# Fitting an antibody to a helical surface on a DUF2489 protein

How does a binder cover nonpolar side chains when charged ones lie right beside them? Burying hydrocarbon is favorable, but taking water away from a charge is costly. This helical site on the DUF2489 domain-containing protein from Rhodanobacteraceae poses that problem, mixing leucine, isoleucine and alanine with lysine, arginine and glutamate. All structures and binding outcomes here come from a model, not from measurement.

Target sequence: MTPEQEVARKKQLVSAAKALLSLQVGISVGCVRINRVLLQLALQGDERYRIFHQFNRATLGLPIGNERLLWAHPALLEHDAKLAKVEAEFRPKLLSACIAIIGEYG

Starting antibody Fv: VH: EVQLVQSGAEVKKPGESLKISCKGSGYTSTERGIGWVRQMPGKGLEWMGMIFIDFNFIRYSPSFQGQVTISADKSITTAYLQWSSLKASDTAMYYCARYRVRGFAFYLDPWGQGTLVTVSS VL: DIVMTQTPLSSPVTLGQPASISCRSSQSLVNLAGITSLSWLQQRPGQPPRLLIYKVSNRASGVPDRFSGSGAGTDFTLKISRVEAEDVGVYYCMQTDGDNSTFGGGTKVEIK

Predicted complex (target, then binder):
Amino acid sequence: MTPEQEVARKKQLVSAAKALLSLQVGISVGCVRINRVLLQLALQGDERYRIFHQFNRATLGLPIGNERLLWAHPALLEHDAKLAKVEAEFRPKLLSACIAIIGEYG
Amino acid sequence: EVQLVQSGAEVKKPGESLKISCKGSGYTSTERGIGWVRQMPGKGLEWMGMIFIDFNFIRYSPSFQGQVTISADKSITTAYLQWSSLKASDTAMYYCARYRVRGFAFYLDPWGQGTLVTVSS
Amino acid sequence: DIVMTQTPLSSPVTLGQPASISCRSSQSLVNLAGITSLSWLQQRPGQPPRLLIYKVSNRASGVPDRFSGSGAGTDFTLKISRVEAEDVGVYYCMQTDGDNSTFGGGTKVEIK
């Protein structure tokens, strides 16, 4: 990866962190976007970003983003309660990590 | 360089409302985090809470949750600390300070000059 | 809540001699990312606090090299290798765990 490509990818990471922190996207969707950018940066195993991976593991099997369109309404109601509980548990750490990304690279 | 200028000293009576301000200047980054710290006369520093102005991301110390309101006006880069009903025990120096991140560690630098609030009959 | 305990409460020091201030946290300050957001502040008489050390051991800009920080986990130390008259004041440790912060109780350094 060239120095120019690395700068562009860090800008993408900052942009994804800002979108999540501003709540322009839901926390689950924002976390997916951040993990995708981390994968592109080959940072998916980096300890500094572990919280985003942990959230993804904790929400495994729950309807996030466009997958929600494939679920029946009663199933969404049940799983949305579980998703909300996981989001509430992770929210402070996820948002703090976003702030750290923005402060470090932004 | 970032500078924080706080509103002037206040003399109030118990039961009155108050809103003090912390105006920042010289920011070159998109994150503008402000922490509020109380120092009662002759006592140490107490963290009250924080706000990241651009994201309306607010946190309170458990000791101050429900006791004060932290807010901001991002158009003028100003954070606020507000009481709906002051008590004599609110007499203290109140500082604002800027949150920074370096090496993924958070810290407070710089600090405002302080706002002395005196609440007495 | 993380409790930060400082010792000593008061440190009278002969000019030119070293001072050592201890800060102990009620739980490890190493976060999930392996980062420790532990800082030291100086408050001179009648002045607002001033950052001395961030991330355990990094001196802030303009801070003399006679100030040093060290530690890990729950135990941290601020040292002043040769105390000068301008070092009189109260020193605080501070932890930040992403969205909460707490201060130690403070240590007064004074010339005897």
């Amino acid at each position: 990866m060239t120095p120019e490509q690395e700068v562009a990818r860090k800008k993408q990471l900052v942009s994804a962190a800002k979108a999540l922190l501003s709540l322009q996207v839901g926390i689950s969707v924002g976390c997916v976007r951040i993990n995708r950018v981390l994968l592109q940066l080959a940072l998916q195993g980096d300890e500094r970003y572990r919280i985003f991976h942990q959230f993804n593991r904790a929400t495994l099997g729950l309807p996030i983003g466009n997958e929600r369109l494939l679920w029946a309404h009663p199933a969404l109601l049940e799983h949305d309660a579980k998703l909300a509980k996981v989001e509430a548990e992770f929210r402070p750490k996820l948002l703090s990590a976003c702030i750290a990304i923005i402060g470090e690279y932004g | 360089e970032v500078q924080l200028v706080q509103s002037g000293a206040e003399v109030k009576k118990p039961g009155e409302s108050l809103k003090i301000s912390c105006k920042g200047s010289g920011y070159t980054s998109t994150e503008r985090g402000i922490g509020w710290v109380r120092q009662m006369p002759g006592k140490g520093l107490e963290w009250m809470g924080m706000i990241f102005i651009d994201f309306n991301f607010i946190r309170y110390s458990p000791s101050f949750q429900g006791q004060v309101t932290i807010s901001a006006d991002k158009s003028i880069t100003t954070a606020y600390l507000q009481w709906s009903s002051l008590k004599a025990s609110d007499t203290a120096m109140y500082y604002c300070a800027r949150y920074r991140v370096r090496g993924f560690a958070f810290y407070l630098d710089p600090w405002g000059q302080g706002t002395l609030v005196t609440v007495s009959s | 809540d993380i409790v930060m305990t400082q010792t000593p409460l008061s440190s009278p020091v002969t000019l030119g001699q070293p001072a050592s201030i201890s800060c102990r946290s009620s739980q490890s300050l190493v976060n999930l990312a392996g980062i420790t957001s532990l800082s030291w502040l100086q408050q001179r008489p009648g002045q607002p606090p001033r950052l001395l050390i961030y991330k355990v051991s990094n001196r802030a800009s303009g801070v003399p090299d006679r100030f040093s920080g060290s530690g890990a986990g729950t135990d941290f130390t601020l040292k002043i290798s040769r105390v000068e008259a301008e070092d009189v004041g109260v020193y605080y440790c501070m932890q930040t765990d992403g969205d909460n912060s707490t201060f130690g109780g403070g240590t007064k350094v004074e010339i005897k």

Numbering runs sequentially along each chain. Binder residues are marked VH or VL, and each mutant is made from, and compared with, the best design so far, called the working design.

## The VH aromatic contacts

What happens on changing VH Phe104 to Arg in CDR-H3?

Result: The mutant scores below the working design. The phenylalanine lies against target Arg48, Tyr49, Ala100, Ile101, Glu104 and Tyr105, and its backbone hydrogen-bonds to that glutamate. With arginine, no reliable complex is predicted. Any attraction to the glutamate probably cannot repay losing the ring and bringing a positive charge near target Arg48.

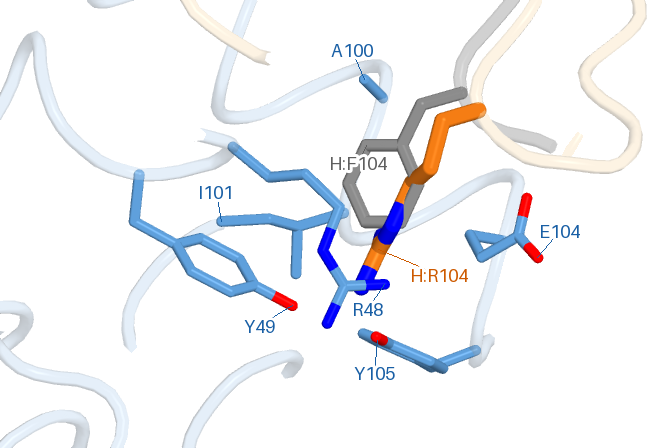
VH Phe104 to Arg is overlaid on the earlier pose, with the old side chain gray, the new one orange, and target residues including Arg48, Tyr49 and Glu104 blue. The close-ups each come from a single predicted structure, whose polar contacts are dashed; the text counts only contacts that most of the models share.

How does VH Phe57 to Gly, in CDR-H2, fare?

Result: It scores far below the working design. The ring covers a hydrophobic patch formed by target Leu21, Leu95 and Ile99, and the glycine mutant cannot be placed with confidence. Removing the side chain likely uncovers that patch and may also loosen the loop.

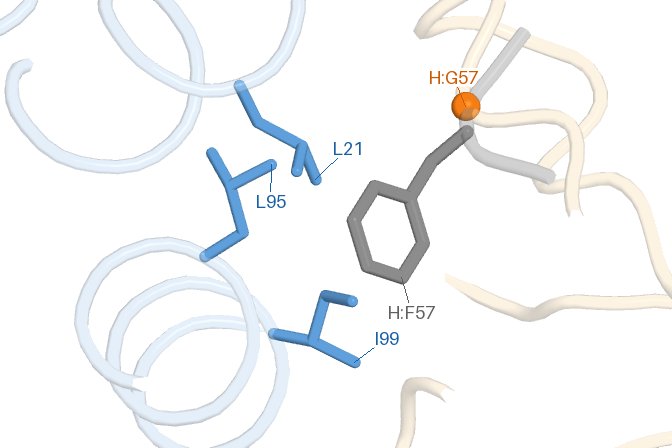
VH Phe57 to Gly is shown with target Leu21, Leu95 and Ile99.

## CDR-L1 and CDR-H2

What does VL Leu32 to Val do in CDR-L1?

Result: This mutant scores above the working design and replaces it. Leucine rests against target Lys93, whereas valine meets target Arg50 and Ile51 and adds a backbone hydrogen bond to that arginine. The shorter side chain may let the loop settle where both packing and hydrogen bonding are possible.

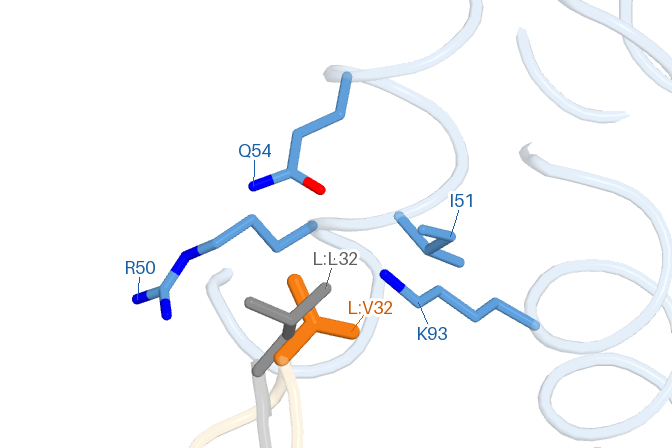
VL Leu32 to Val is shown with target Arg50, Ile51, Gln54 and Lys93.

What comes of adding a hydroxyl in CDR-H2, with VH Phe55 to Tyr?

Result: The two score about level, so phenylalanine stays. Tyrosine keeps the contacts with target Lys18, Leu21 and Ile102 and also reaches Ser22. The shared ring appears to do the useful work.

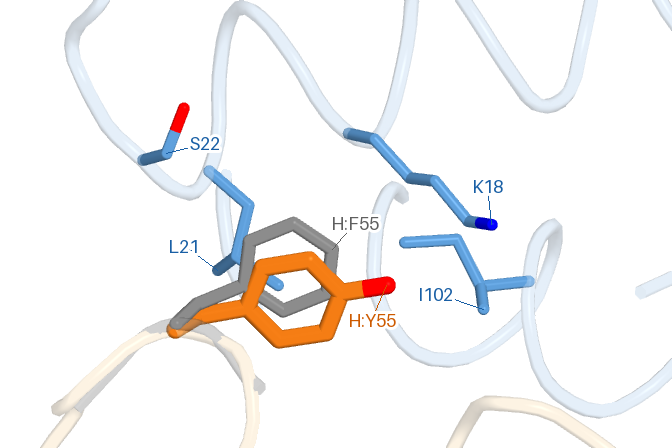
VH Phe55 to Tyr is shown with target Lys18, Leu21, Ser22 and Ile102.

How does CDR-L1 respond to VL Ile35 to Tyr?

Result: Tyrosine scores far below isoleucine. The original residue makes no consistent target contact, and the mutant has no dependable predicted arrangement, so contacts do not explain the drop. The larger ring might disturb the loop's shape.

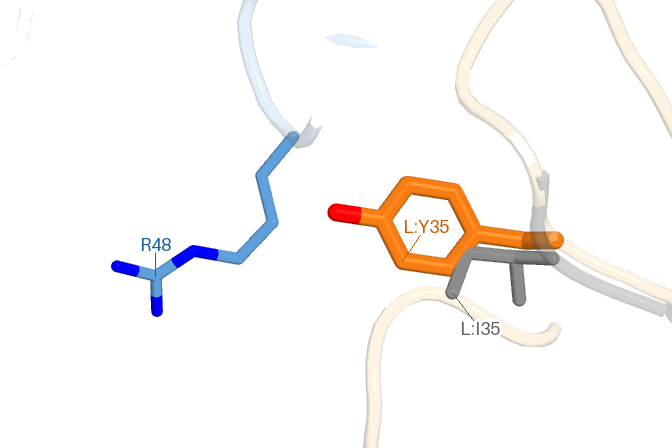
VL Ile35 to Tyr is shown with target Arg48.

Back in CDR-H2, what about VH Phe55 to Met?

Result: The substitution scores far below the working design. The ring's packing against target Lys18, Leu21 and Ile102 gives way to an uncertain complex. Since tyrosine is tolerated and methionine is also nonpolar, this position seems to need a flat, rigid ring.

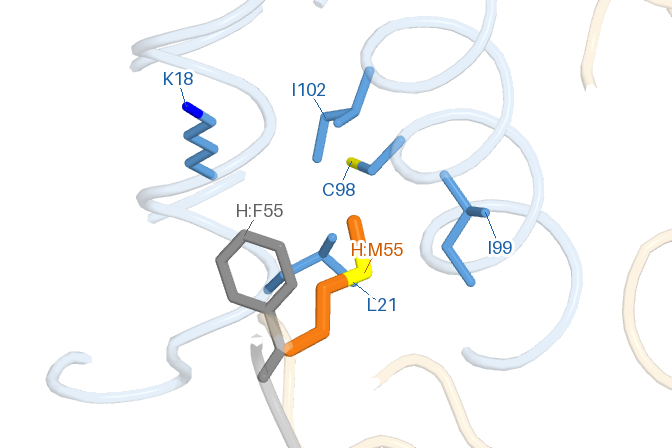
VH Phe55 to Met is overlaid on the earlier pose near target Lys18, Leu21 and Ile102.

What follows from VL Ala33 to Ile in CDR-L1?

Result: The mutant scores far below the working design. Alanine sits against target Arg48, while the isoleucine version finds no convincing placement. A space that suits a methyl group may be too tight for a branched side chain.

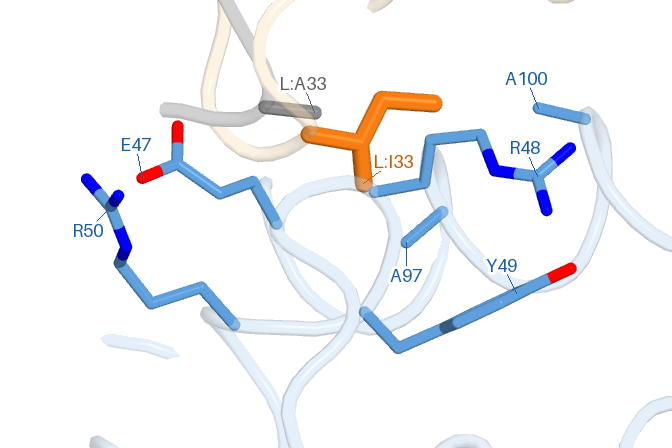
VL Ala33 to Ile is shown with target Glu47, Arg48, Tyr49 and Arg50.

How does a polar substitution, VL Val32 to Gln, compare?

Result: It scores on a par with the working design, which keeps valine. Glutamine touches target Ile51 and Lys93 but gives up the packing and hydrogen bond at Arg50. VH Phe57 also loses target Leu95. The even outcome suggests that this hydrogen bond is dispensable and may not be why valine scores above leucine.

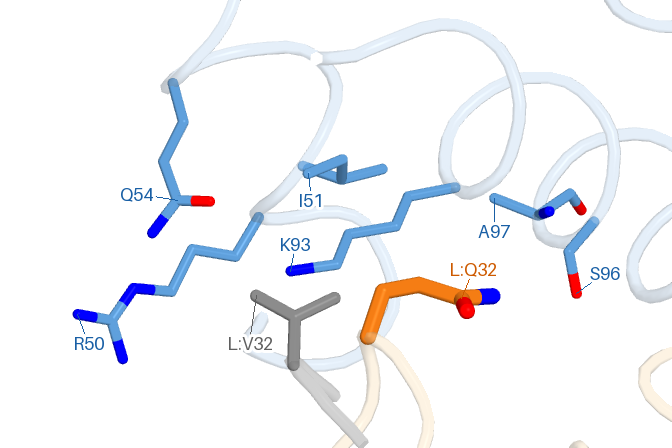
VL Val32 to Gln is shown with target Arg50, Ile51 and Lys93.

## CDR-H3 and CDR-L3

What is the effect of VH Val101 to Lys in CDR-H3?

Result: Lysine scores far below valine. Valine nestles against target Ala100, Gly103 and Glu104, where the alanine and glycine allow a close approach to the helix. No trustworthy complex emerges with lysine, whose length and charge probably fit poorly despite the nearby glutamate.

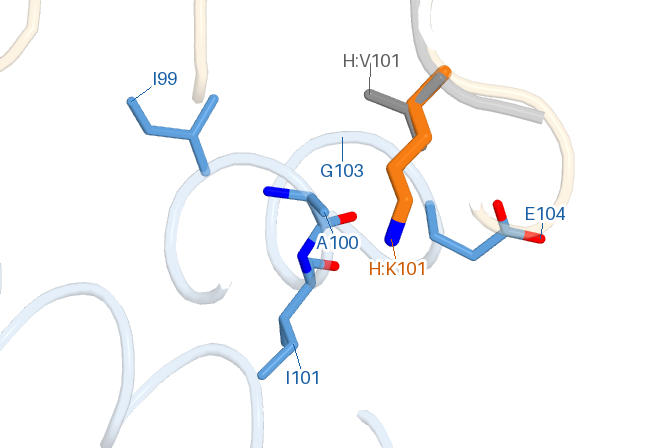
VH Val101 to Lys is overlaid on the earlier pose near target Ala100, Gly103 and Glu104.

Where does VL Ser101 to Asp, in CDR-L3, leave the design?

Result: It scores far below the working design. Serine has no persistent contact with the target, and the mutant's position is unresolved, so contacts offer no explanation. The new charge could unsettle the loop or its fit against VH.

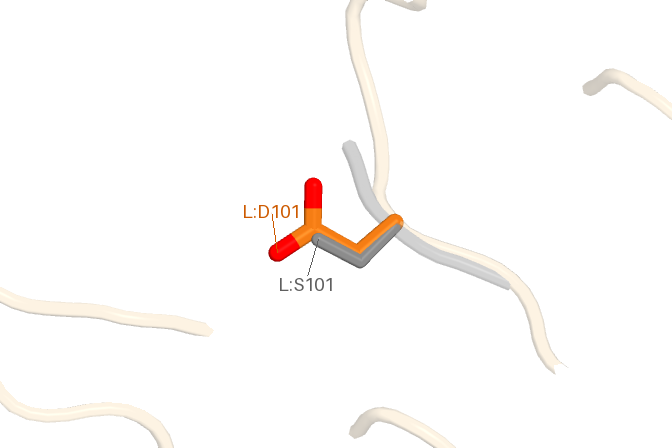
VL Ser101 to Asp is overlaid on the earlier pose, with no target residue close enough to draw.

In the same loop, what does VL Gly98 to Val do?

Result: Scoring above the working design, this mutant takes its place. The glycine backbone hydrogen-bonds to target Ser96 in the starting design but has no stable contact by this stage. Valine lies against target Ser96 and Ile99, and neighboring VL Asp97 gains a hydrogen bond to that serine. Both the added packing and the polar contact may contribute.

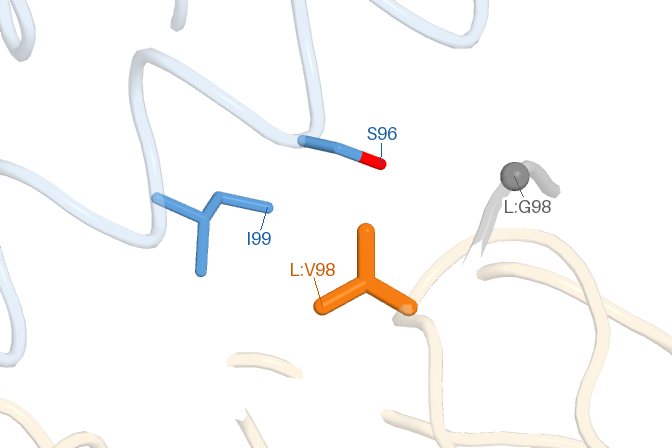
VL Gly98 to Val is shown with target Ser96 and Ile99, with the old binder overlaid on the new pose.

## CDR-H2 beside target Ile99

What happens with VH Phe52 to Arg?

Result: The mutant scores far below the working design. Phenylalanine contacts target Ile99 and Ile102, while arginine yields no credible docking. The isoleucine side chains offer a charge no partner, which likely makes burying it costly.

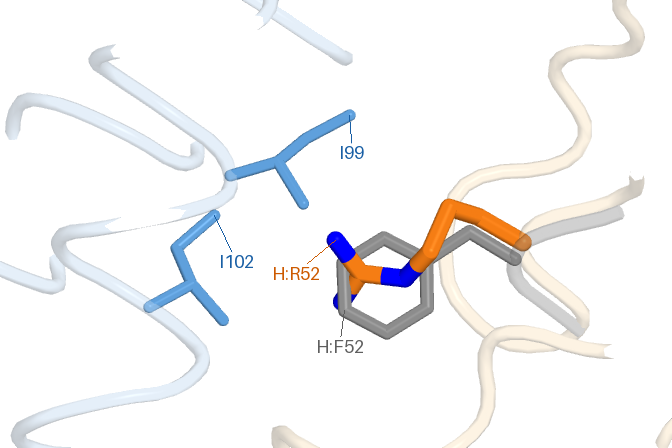
VH Phe52 to Arg is overlaid on the earlier pose near target Ile99 and Ile102.

What happens with VH Phe52 to Leu?

Result: Leucine scores above phenylalanine and joins the working design. It keeps the contact with target Ile99 and gives up Ile102, while VH Phe55 gains contact with target Ser22. A smaller side chain that remains nonpolar may let the loop seat more comfortably.

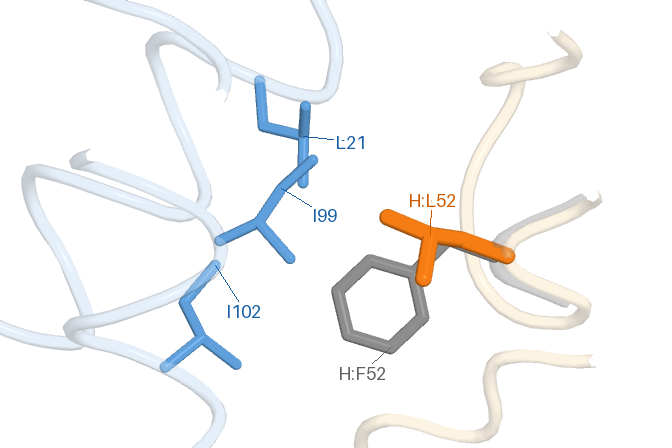
VH Phe52 to Leu is shown with target Leu21, Ile99 and Ile102.

## CDR-H1 and CDR-H3 along the target's C-terminal helix

How does VH Ser29 to Asp, in CDR-H1, fare?

Result: It scores about the same as the working design, and serine stays. Either residue only grazes target Gly106, so the added charge probably remains in water.

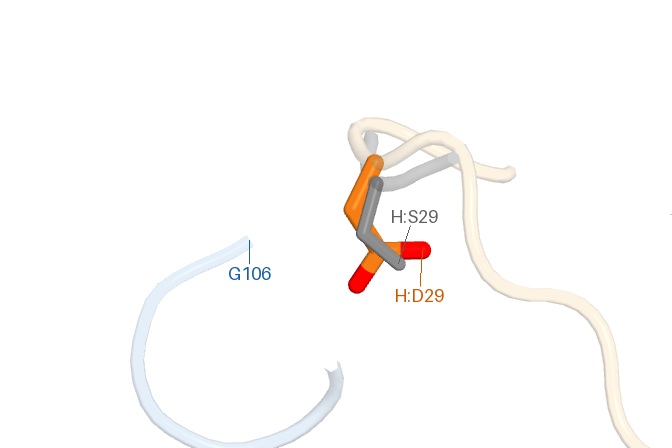
VH Ser29 to Asp is shown with target Gly106.

What comes of removing a hydroxyl in CDR-H3, with VH Tyr99 to Phe?

Result: The mutant scores roughly level and is not carried forward. Tyrosine makes no lasting target contact, and phenylalanine just brushes target Ile99. VH Phe104 gains target Ala100, but VH Phe55, Phe57 and Val101 lose target Ser22, Leu95 and Glu104, respectively. These shifts may offset one another or simply matter little.

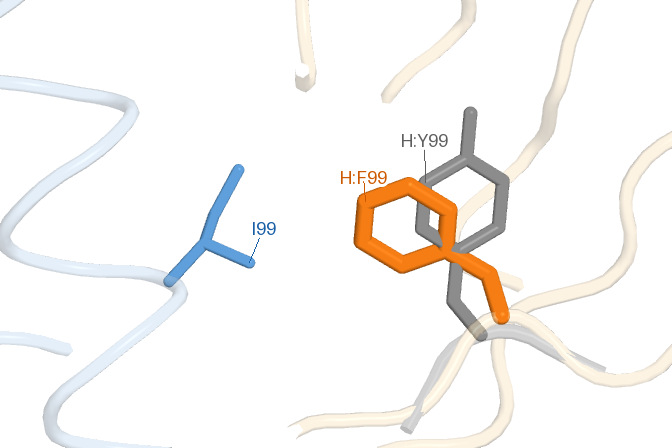
VH Tyr99 to Phe is shown with target Ile99.

How does CDR-H3 respond to VH Phe106 to Gly?

Result: Glycine scores far below phenylalanine. The ring covers target Ile99 and Ala100, whereas glycine holds no regular contact. VH Val101 picks up target Ile99 but loses Gly103 and Glu104, and VH Phe104 trades target Ile101 for Ala100. The neighbors seem to shift toward the vacancy at the expense of their own packing.

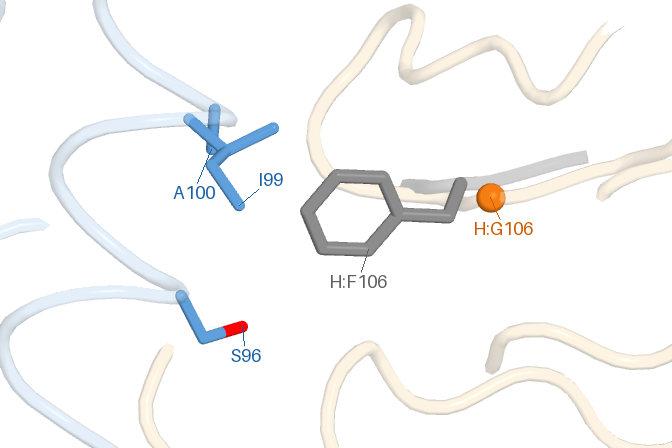
VH Phe106 to Gly is shown with target Ser96, Ile99 and Ala100.

What does VH Glu31 to Ser do in CDR-H1?

Result: The two score much alike, so glutamate remains. It rests against target Ile102 and Gly103, while serine only skims Ile102. Neither the charge nor this packing appears to contribute much.

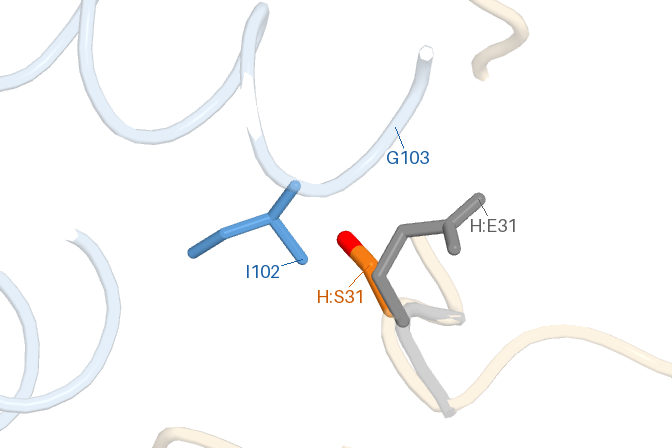
VH Glu31 to Ser is shown with target Ile102 and Gly103.

How does VH Phe106 to Met, in CDR-H3, compare?

Result: It scores below the working design. Methionine still reaches target Ile99 and Ala100, but VH Thr30 loses its hydrogen bond to target Lys18, and VH Phe104 loses target Ile101. A flexible chain seems to replace the ring only partly, meeting the same partners without supporting the wider interface as well.

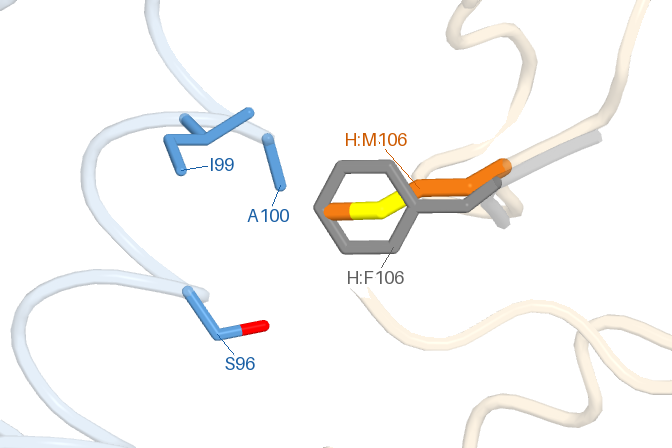
VH Phe106 to Met is shown with target Ser96, Ile99 and Ala100.

## The whole interface

The best design combines VL Leu32 to Val, VL Gly98 to Val and VH Phe52 to Leu. It scores far above the starting design, and its interface is predicted with moderate confidence.

Final sequences: VH: EVQLVQSGAEVKKPGESLKISCKGSGYTSTERGIGWVRQMPGKGLEWMGMILIDFNFIRYSPSFQGQVTISADKSITTAYLQWSSLKASDTAMYYCARYRVRGFAFYLDPWGQGTLVTVSS VL: DIVMTQTPLSSPVTLGQPASISCRSSQSLVNVAGITSLSWLQQRPGQPPRLLIYKVSNRASGVPDRFSGSGAGTDFTLKISRVEAEDVGVYYCMQTDVDNSTFGGGTKVEIK

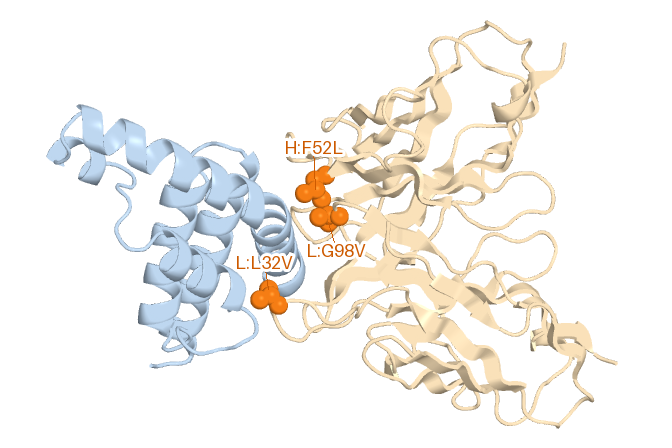
The final complex is shown with the target pale blue, the binder pale orange, and side chains that differ from the start as orange spheres.

The predictions favor a binder that covers target Ile99 and its surroundings with closely fitted nonpolar side chains. Aromatic rings appear to carry the interface: VH Phe55 and Phe57 near target Leu21, VH Phe106 over target Ile99 and Ala100, and VH Phe104 against target Tyr49 and Tyr105. Tyrosine serves about equally at VH position 55, while methionine falls short at both VH 55 and VH 106.

Around those rings, the predictions favor smaller aliphatic residues: leucine at VH 52, valine at VH 101 and VL 98, and alanine at VL 33. VL 32 accepts valine or glutamine, and VH 29, 31 and 99 tolerate the substitutions tried.

They disfavor positive charges at VH 52, 101 and 104, glycine in place of the rings at VH 57 and 106, and extra bulk at VL 33. They also favor keeping VL Ile35 over tyrosine and VL Ser101 over aspartate, even though neither residue steadily touches the target.